The target is the general stress protein CsbD from Helicobacter, possibly just one domain of it.

Target sequence: MAKDNKQIKEIWNDITEGAEVLGDKIDDYGEIIKRVKLQDGTILQLRKKSSGGARAKKEGKGGTGGSTIEIGNKKSDQTKIHNKAKENGDW

The starting design is a 64-residue minibinder with two helices: PESAVEIIKKIIKSIKEETPRVAAELAKSGDPEAYEKYVNRQKRILRGFYLLLELAEEMEKEEQ

The two are predicted to dock like this:
């Protein structure tokens, strides 16, 4: 897992330079999903908070809440790169 | 289904194969600013994907 949200953002900025920006999506918890398409057709997505972390926080439970990079074209084929930090500094 | 490691390795390979071809075309065009900008951009992109690859490999190792 990445160390923190800063590392995730730095990687995202680097790997998406020059990529085709796709339209944003909104997940079930109101969080924005940023999306880009690489020249080879690979889709990259950035979540500000993982969907599992957003649900856990809404329910008052601890969990990984940090940003996530997702790779793949289909939900079932996506691979997720998480980080260990919690965005709010709370558990 | 392809793993994150396999996907990232393919992307890195594609970038490493593309970069010298495009750089050669830019050098031929006689626009040194465009050449330098492109090469520097490709270096940054590769650095980002190599970091992402390390994270993906670490995740696969932890799953074993």
């Amino acid at each position: 897992m990445a160390k923190d949200n800063k590392q995730i953002k730095e990687i995202w900025n680097d790997i998406t330079e020059g990529a085709e920006v796709l339209g944003d999506k909104i997940d079930d918890y109101g969080e924005i999903i940023k999306r880009v398409k690489l020249q080879d057709g690979t889709i990259l997505q950035l979540r500000k908070k993982s969907s599992g972390g957003a649900r856990a926080k809404k329910e008052g439970k601890g969990g990984t809440g940090g940003s996530t990079i997702e790779i793949g074209n289909k939900k079932s084929d996506q691979t997720k790169i998480h980080n260990k930090a919690k965005e709010n500094g709370d558990w | 289904p392809e793993s994150a490691v396999e996907i990232i390795k393919k992307i890195i390979k594609s970038i490493k194969e593309e970069t010298p071809r495009v750089a050669a075309e830019l050098a031929k065009s006689g626009d040194p600013e465009a050449y330098e900008k492109y090469v520097n951009r490709q270096k940054r992109i590769l650095r980002g994907f190599y970091l992402l690859l390390e994270l993906a490999e670490e995740m696969e190792k932890e799953e074993q």

The site on the target combines helical residues (I11, D14, I15), strand residues (L38, T42, I69, I71, T79, I81) and loops that include M1, A2, E17 and H82. The binder's first helix lies against the strands, while its second reaches both helix and strands. All structures and binding effects here are predictions from evaluating computer-built interfaces, and none is measured.

Each candidate is made from, and compared with, the best design so far, called the template. Its edits carry forward only if it becomes the new template. Residues belong to the binder unless marked as the target's.

Candidate 1. E58, in the second helix, only grazes target M1. What does reversing its charge with E58->K do?

Prediction: The modelled interface is about as good as before. K58 finds no lasting partner, M59 meets target M1, and I7 leaves target I71. Charge probably matters little at this peripheral position.

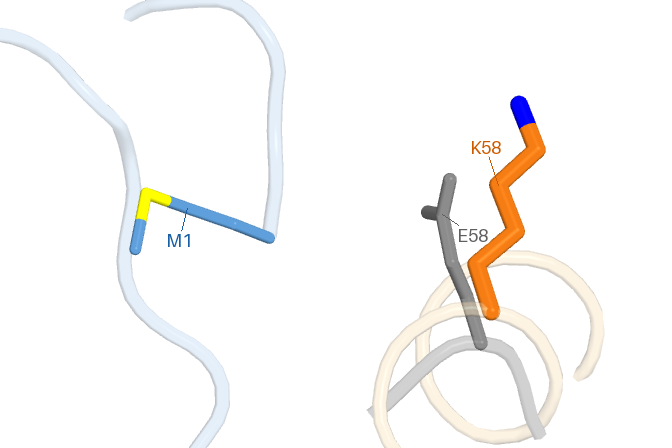
E58->K near target M1, with the old side chain gray, the new one orange and target residues blue. Here and below, any dashes link polar atoms that lie close in one sampled model; the text counts only contacts that most of the models share.

Candidate 2. P1 brushes target D77, R41 rests on target E17, and L55 lies against target A2 and I81. What follows from P1->L, R41->K and L55->F?

Prediction: The set is predicted to be harmless. L1 settles on target D77, K41 stays on target E17, and F55 adds target M1, Q7 and I11 to its neighbours. E58 hydrogen-bonds to the backbone of target M1, while R44 stops packing against target D14. More contact need not mean a better design.

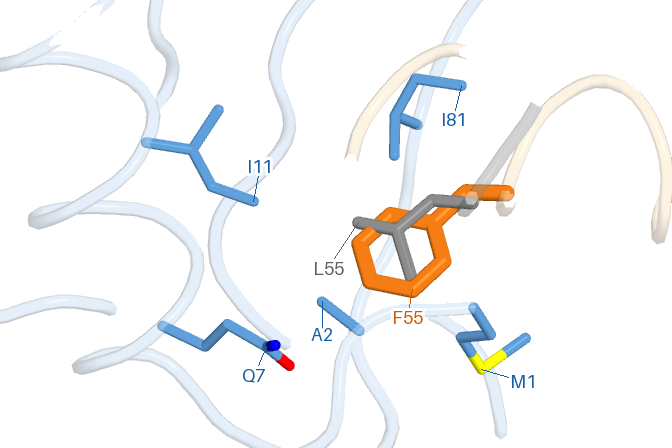
L55->F with target M1, A2, Q7, I11 and I81.

Candidate 3. I8 touches target I71, I45 touches target E17, and E58 skims target M1. How do I8->M, I45->A and E58->D fare?

Prediction: Expected binding hardly changes. M8 keeps the hydrophobic contact, A45 scarcely reaches target D14 and I15, and D58 has no stable partner. The isoleucine at 45 may contribute little, as its nonpolar side chain is an indifferent match for glutamate.

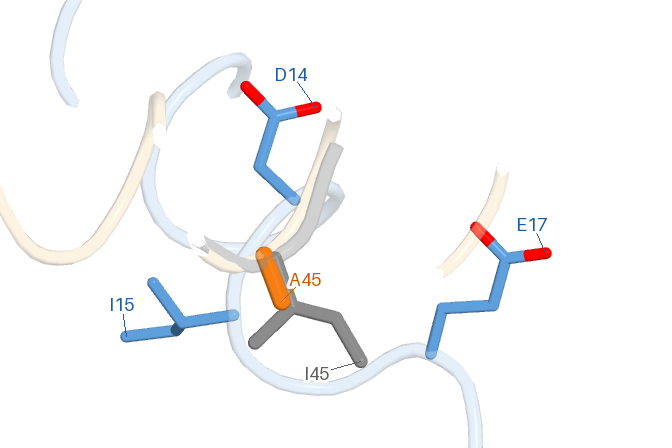
I45->A with target D14, I15 and E17.

Candidate 4. L55 sits against target A2 and I81. What happens with the polar edit L55->N?

Prediction: The modelled interface holds level. N55 lies against target M1 and A2 and hydrogen-bonds to their backbone, but gives up target I81. The new bonds plausibly offset the lost hydrophobic packing.

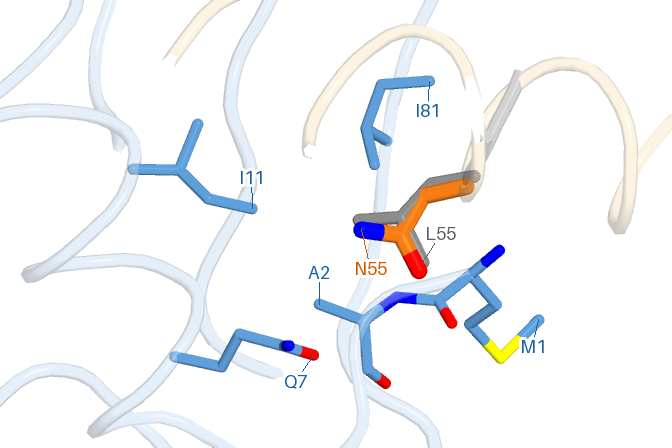
L55->N with target M1, A2, Q7, I11 and I81.

Candidate 5. G48, in the second helix, hardly reaches target I11, D14 and I15. What does G48->K bring?

Prediction: This is expected to be an equally strong binder. K48 contacts target E10 and I11 and forms a salt bridge with target D14, while I45 loses target E17. An exposed salt bridge often gains little, since both charges already interact well with water, and that may apply here.

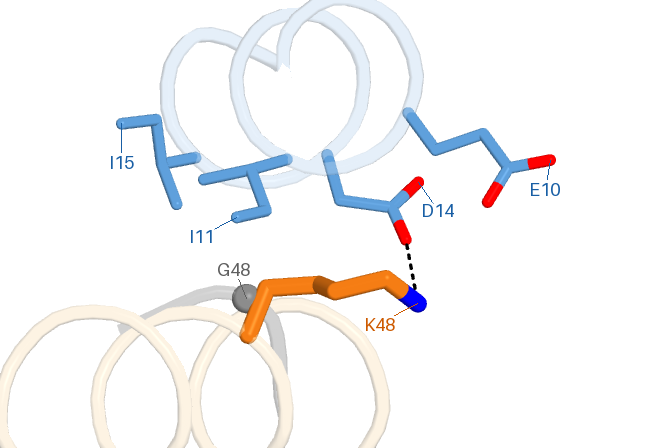
G48->K with target E10, I11, D14 and I15.

Candidate 6. M59, late in the second helix, leans on target I81. What is the effect of M59->Q?

Prediction: The modelled interface improves, and this candidate becomes the template. Q59 still touches target I81 and adds hydrogen bonds to the backbone of target K80 and H82, although R44 stops packing against target D14. Glutamine has roughly methionine's reach, and its amide probably helps by satisfying backbone groups where the strand ends.

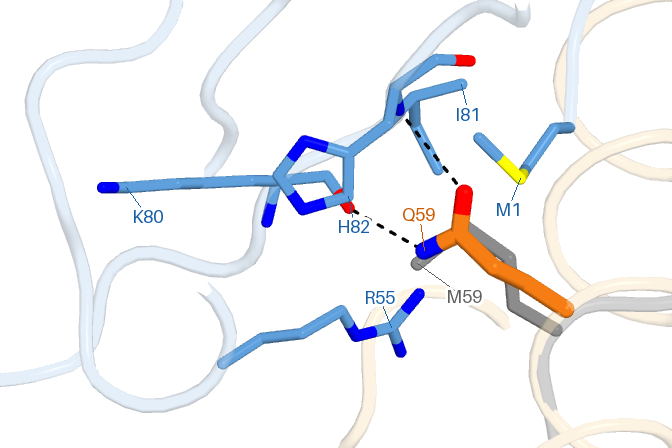
M59->Q with target M1, R55, K80, I81 and H82.

Candidate 7. E2, in the opening loop, brushes target T79. Does shortening it with E2->D matter?

Prediction: The edit is predicted to be harmless. D2 makes no consistent contact, and there was probably little to lose.

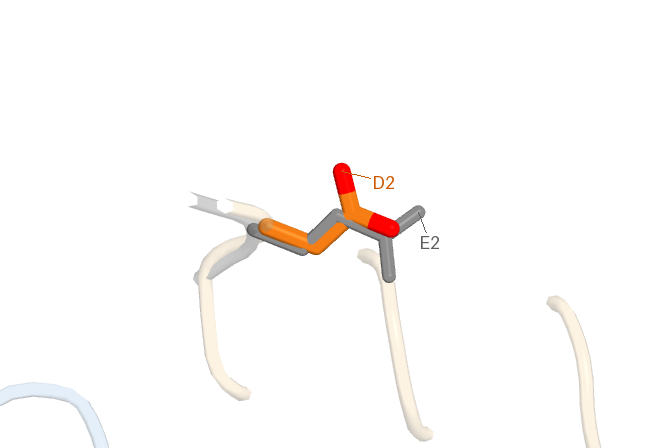
E2->D, with no target residue near enough to draw.

Candidate 8. A4 rests on target T79 and I7 on target I71, while G48 skims target I11, D14 and I15. How do A4->S, I7->V and G48->D play out?

Prediction: The modelled interface deteriorates. S4 hydrogen-bonds to target T79 and R47 pairs with target D14, but the shorter V7 scarcely reaches target I71, and D48 puts a negative charge beside target D14. Repulsion is plausible, since lysine is tolerated at 48, but thinner packing at 7 could also be responsible.

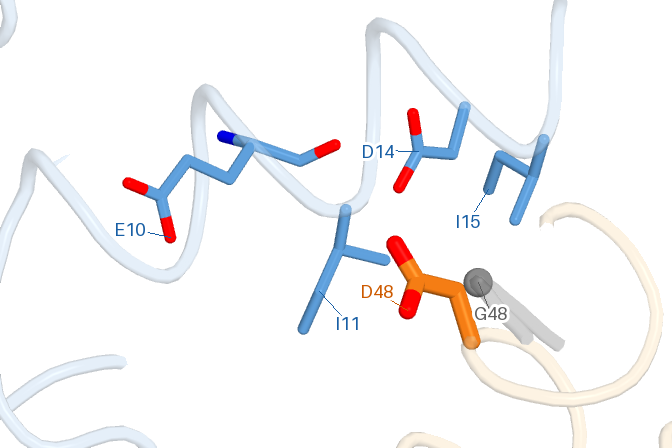
G48->D with target E10, I11, D14 and I15.

Candidate 9. E62, near the binder's end, grazes target M1. What comes of E62->D?

Prediction: Computed binding stays about the same. D62 has no lasting contact, which suggests a position outside the working interface. A salt bridge appears between R47 and target D14 without evident benefit.

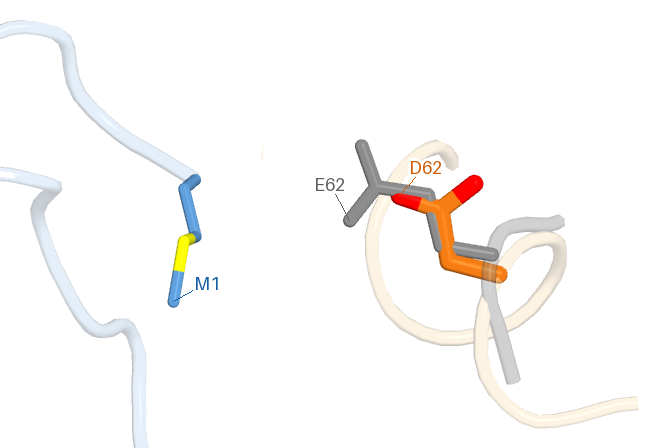
E62->D with target M1.

Candidate 10. In the first helix, I7 and I8 meet target I71, and the binder's I11 meets target L38 and T42. What do I7->L, I8->Y and I11->W do together?

Prediction: The result is expected to be a weaker binder. Y8 extends to target I81 and W11 to target D40, but both L7 and L52 lose target I71. The bulky rings may disturb the fit against the strands, though no single edit can be blamed.

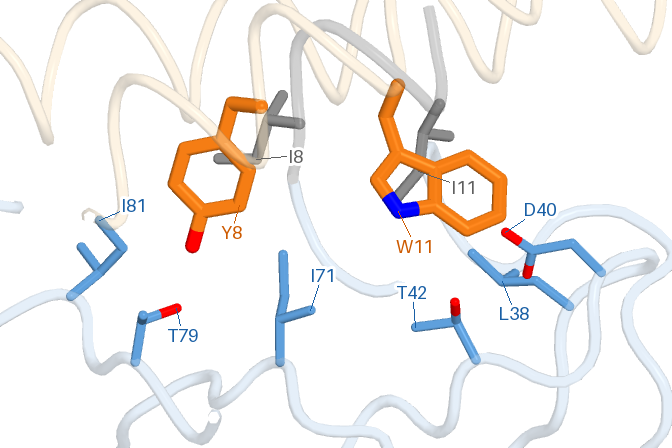
I11->W and I8->Y with target L38, D40, T42, I71, T79 and I81.

Candidate 11. S3, in the opening loop, lightly touches target T79. What if S3->G removes its side chain?

Prediction: The modelled interface is essentially unchanged. G3 keeps the same faint contact, so the hydroxyl seems dispensable.

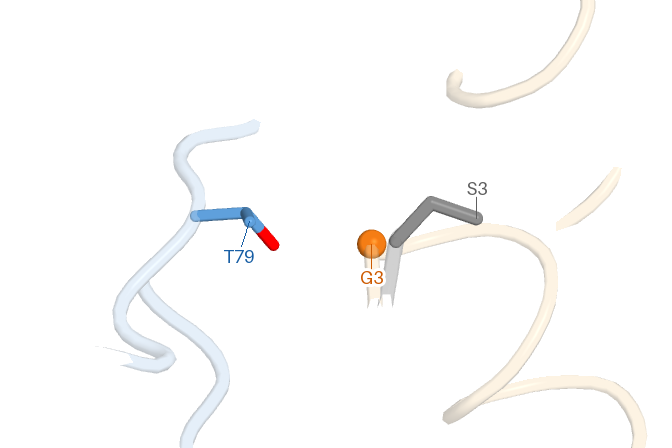
S3->G with target T79.

Candidate 12. L52, in the second helix, sits among target I11, I71 and I81. How does the design respond to L52->D?

Prediction: The edit is predicted to be very harmful. No reliable bound arrangement emerges, so new contacts cannot be described. The likely cause is the cost of burying a charge among isoleucines, on top of losing leucine's packing.

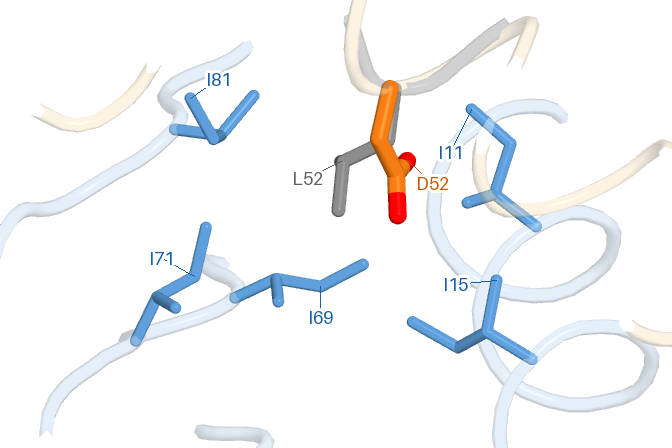
L52->D overlaid on the template's pose, with target I11, I15, I69, I71 and I81.

Candidate 13. R41 touches target E17, L52 touches target I11, I71 and I81, and E62 grazes target M1. What about R41->S, L52->N and E62->T?

Prediction: The modelled interface deteriorates sharply, and the binder cannot be placed with confidence. N52 is the main suspect, suggesting that even an uncharged polar group suits this patch poorly, but the other edits may contribute.

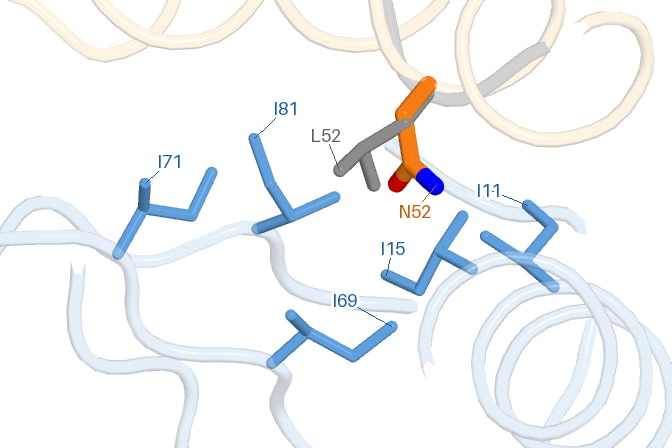
L52->N overlaid on the template's pose, with target I11, I15, I69, I71 and I81.

Candidate 14. R41 lies on target E17, L51 on target I11, and E58 just reaches target M1. Where do R41->I, L51->I and E58->L lead?

Prediction: Together they are predicted to be harmless. I41 and I51 keep the same partners, and L58 has no steady one. A4 gains a backbone hydrogen bond with target Q78, and R44 a salt bridge with target D14. Position 41 apparently does not require a positive charge.

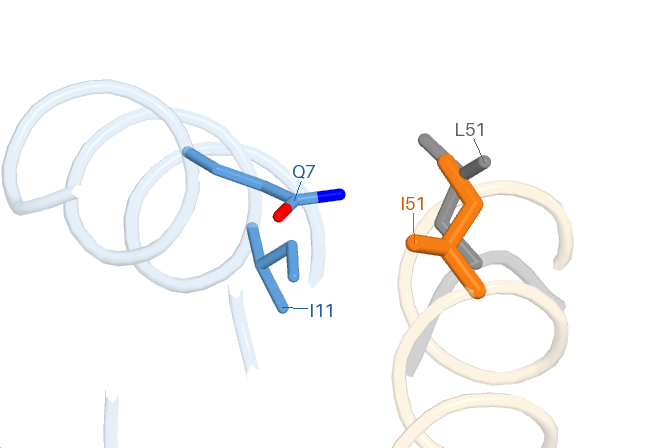
L51->I with target Q7 and I11.

Candidate 15. R41 contacts target E17, L52 contacts target I11, I71 and I81, and E63 has no regular partner. What results from R41->L, L52->I and E63->Q?

Prediction: A weaker binder is expected. L41 adds target G18, I52 adds target I15, Q63 stays free, and R44 and R47 pair with target D14. However, I7 and I8 lose target I71, and the binder's I11 loses target L38. Isoleucine branches closer to the backbone than leucine and may shift the first helix off the strands, although that edit is not tested alone.

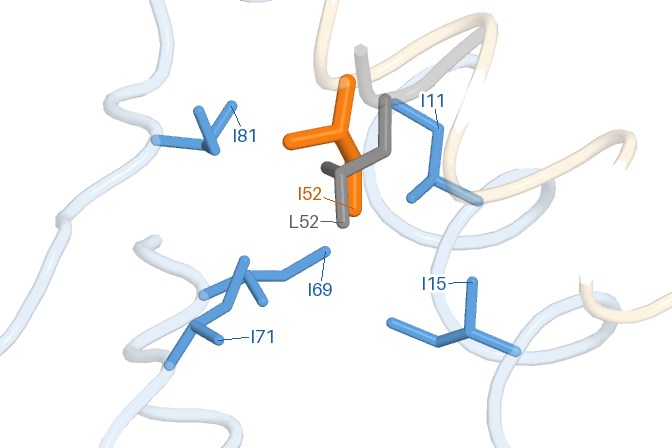
L52->I with target I11, I15, I69, I71 and I81.

Candidate 16. I45, in the second helix, rests against target E17. What does I45->H change?

Prediction: The modelled interface improves greatly, making this the template. H45 lies against target I15 and hydrogen-bonds to the backbone of target E17. I7 gains target T42 and G72 and R47 pairs with target D14, while L52 loses target I71. Histidine probably succeeds by offering both a packing surface and a hydrogen-bonding group, a combination that isoleucine and alanine lack.

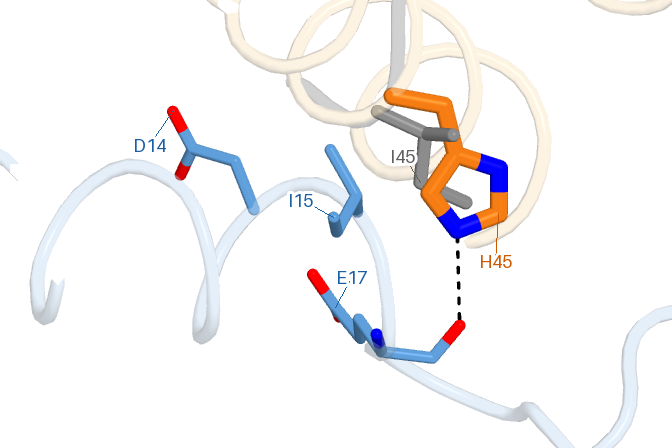
I45->H with target D14, I15 and E17.

Candidate 17. P1 brushes target D77, P32 has no stable target contact, and L51 leans on target I11. How do P1->S, P32->Y and L51->A fare?

Prediction: The combination is predicted to be helpful and is carried forward. S1 still brushes target D77, Y32 finds no partner, and A51 still meets target I11, so the contacts do not explain the gain. Replacing a proline in the second helix might steady it, but none of these edits is isolated.

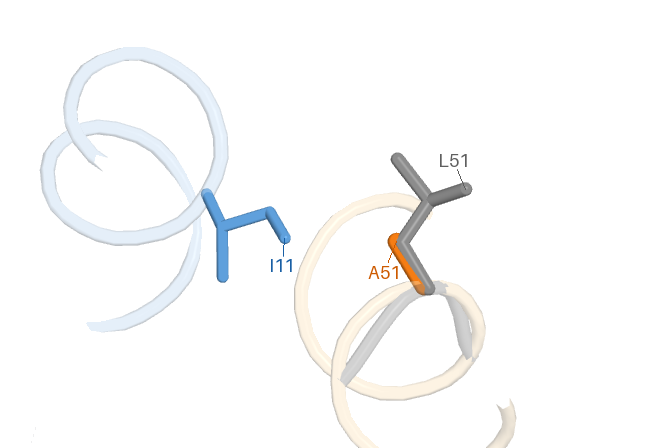
L51->A with target I11.

Candidate 17 is the best design overall, carrying P1->S, P32->Y, I45->H, L51->A and M59->Q. Its interface is modelled with confidence, and it is expected to be a much stronger binder than the starting design.

Its sequence: SESAVEIIKKIIKSIKEETPRVAAELAKSGDYEAYEKYVNRQKRHLRGFYALLELAEEQEKEEQ

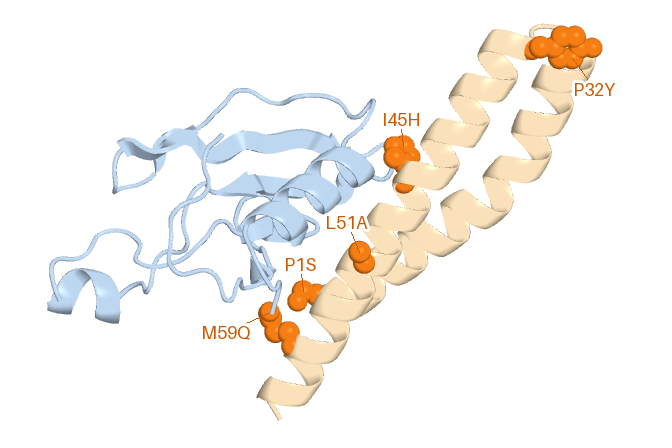
The final complex, with the target pale blue, the binder pale orange and side chains that differ from the start as orange spheres.

Against this target, the predictions favor a closely fitting hydrophobic centre. Leucine at 52 meets target I11, I69 and I81 in the final model, and F49, which is never varied, covers target I15 and L38. Isoleucines at binder positions 7, 8 and 11 hold the first helix against target L38, T42 and I71.

Around that centre, the predictions favor side chains that hydrogen-bond to the target's backbone: histidine at 45 for target E17, and glutamine at 59 for target K80 and H82. R44 and R47 complement target E17 and D14, though added salt bridges do not reliably help. Positions 2, 3, 41, 55, 58 and 62 tolerate some change, and alanine suffices at 51.

Above all, the predictions argue against aspartate, and probably any polar side chain, at 52. With less certainty, because these edits come in groups, they also disfavor isoleucine at 52, an acid at 48 beside target D14, replacing I7, and large aromatic rings at binder positions 8 and 11.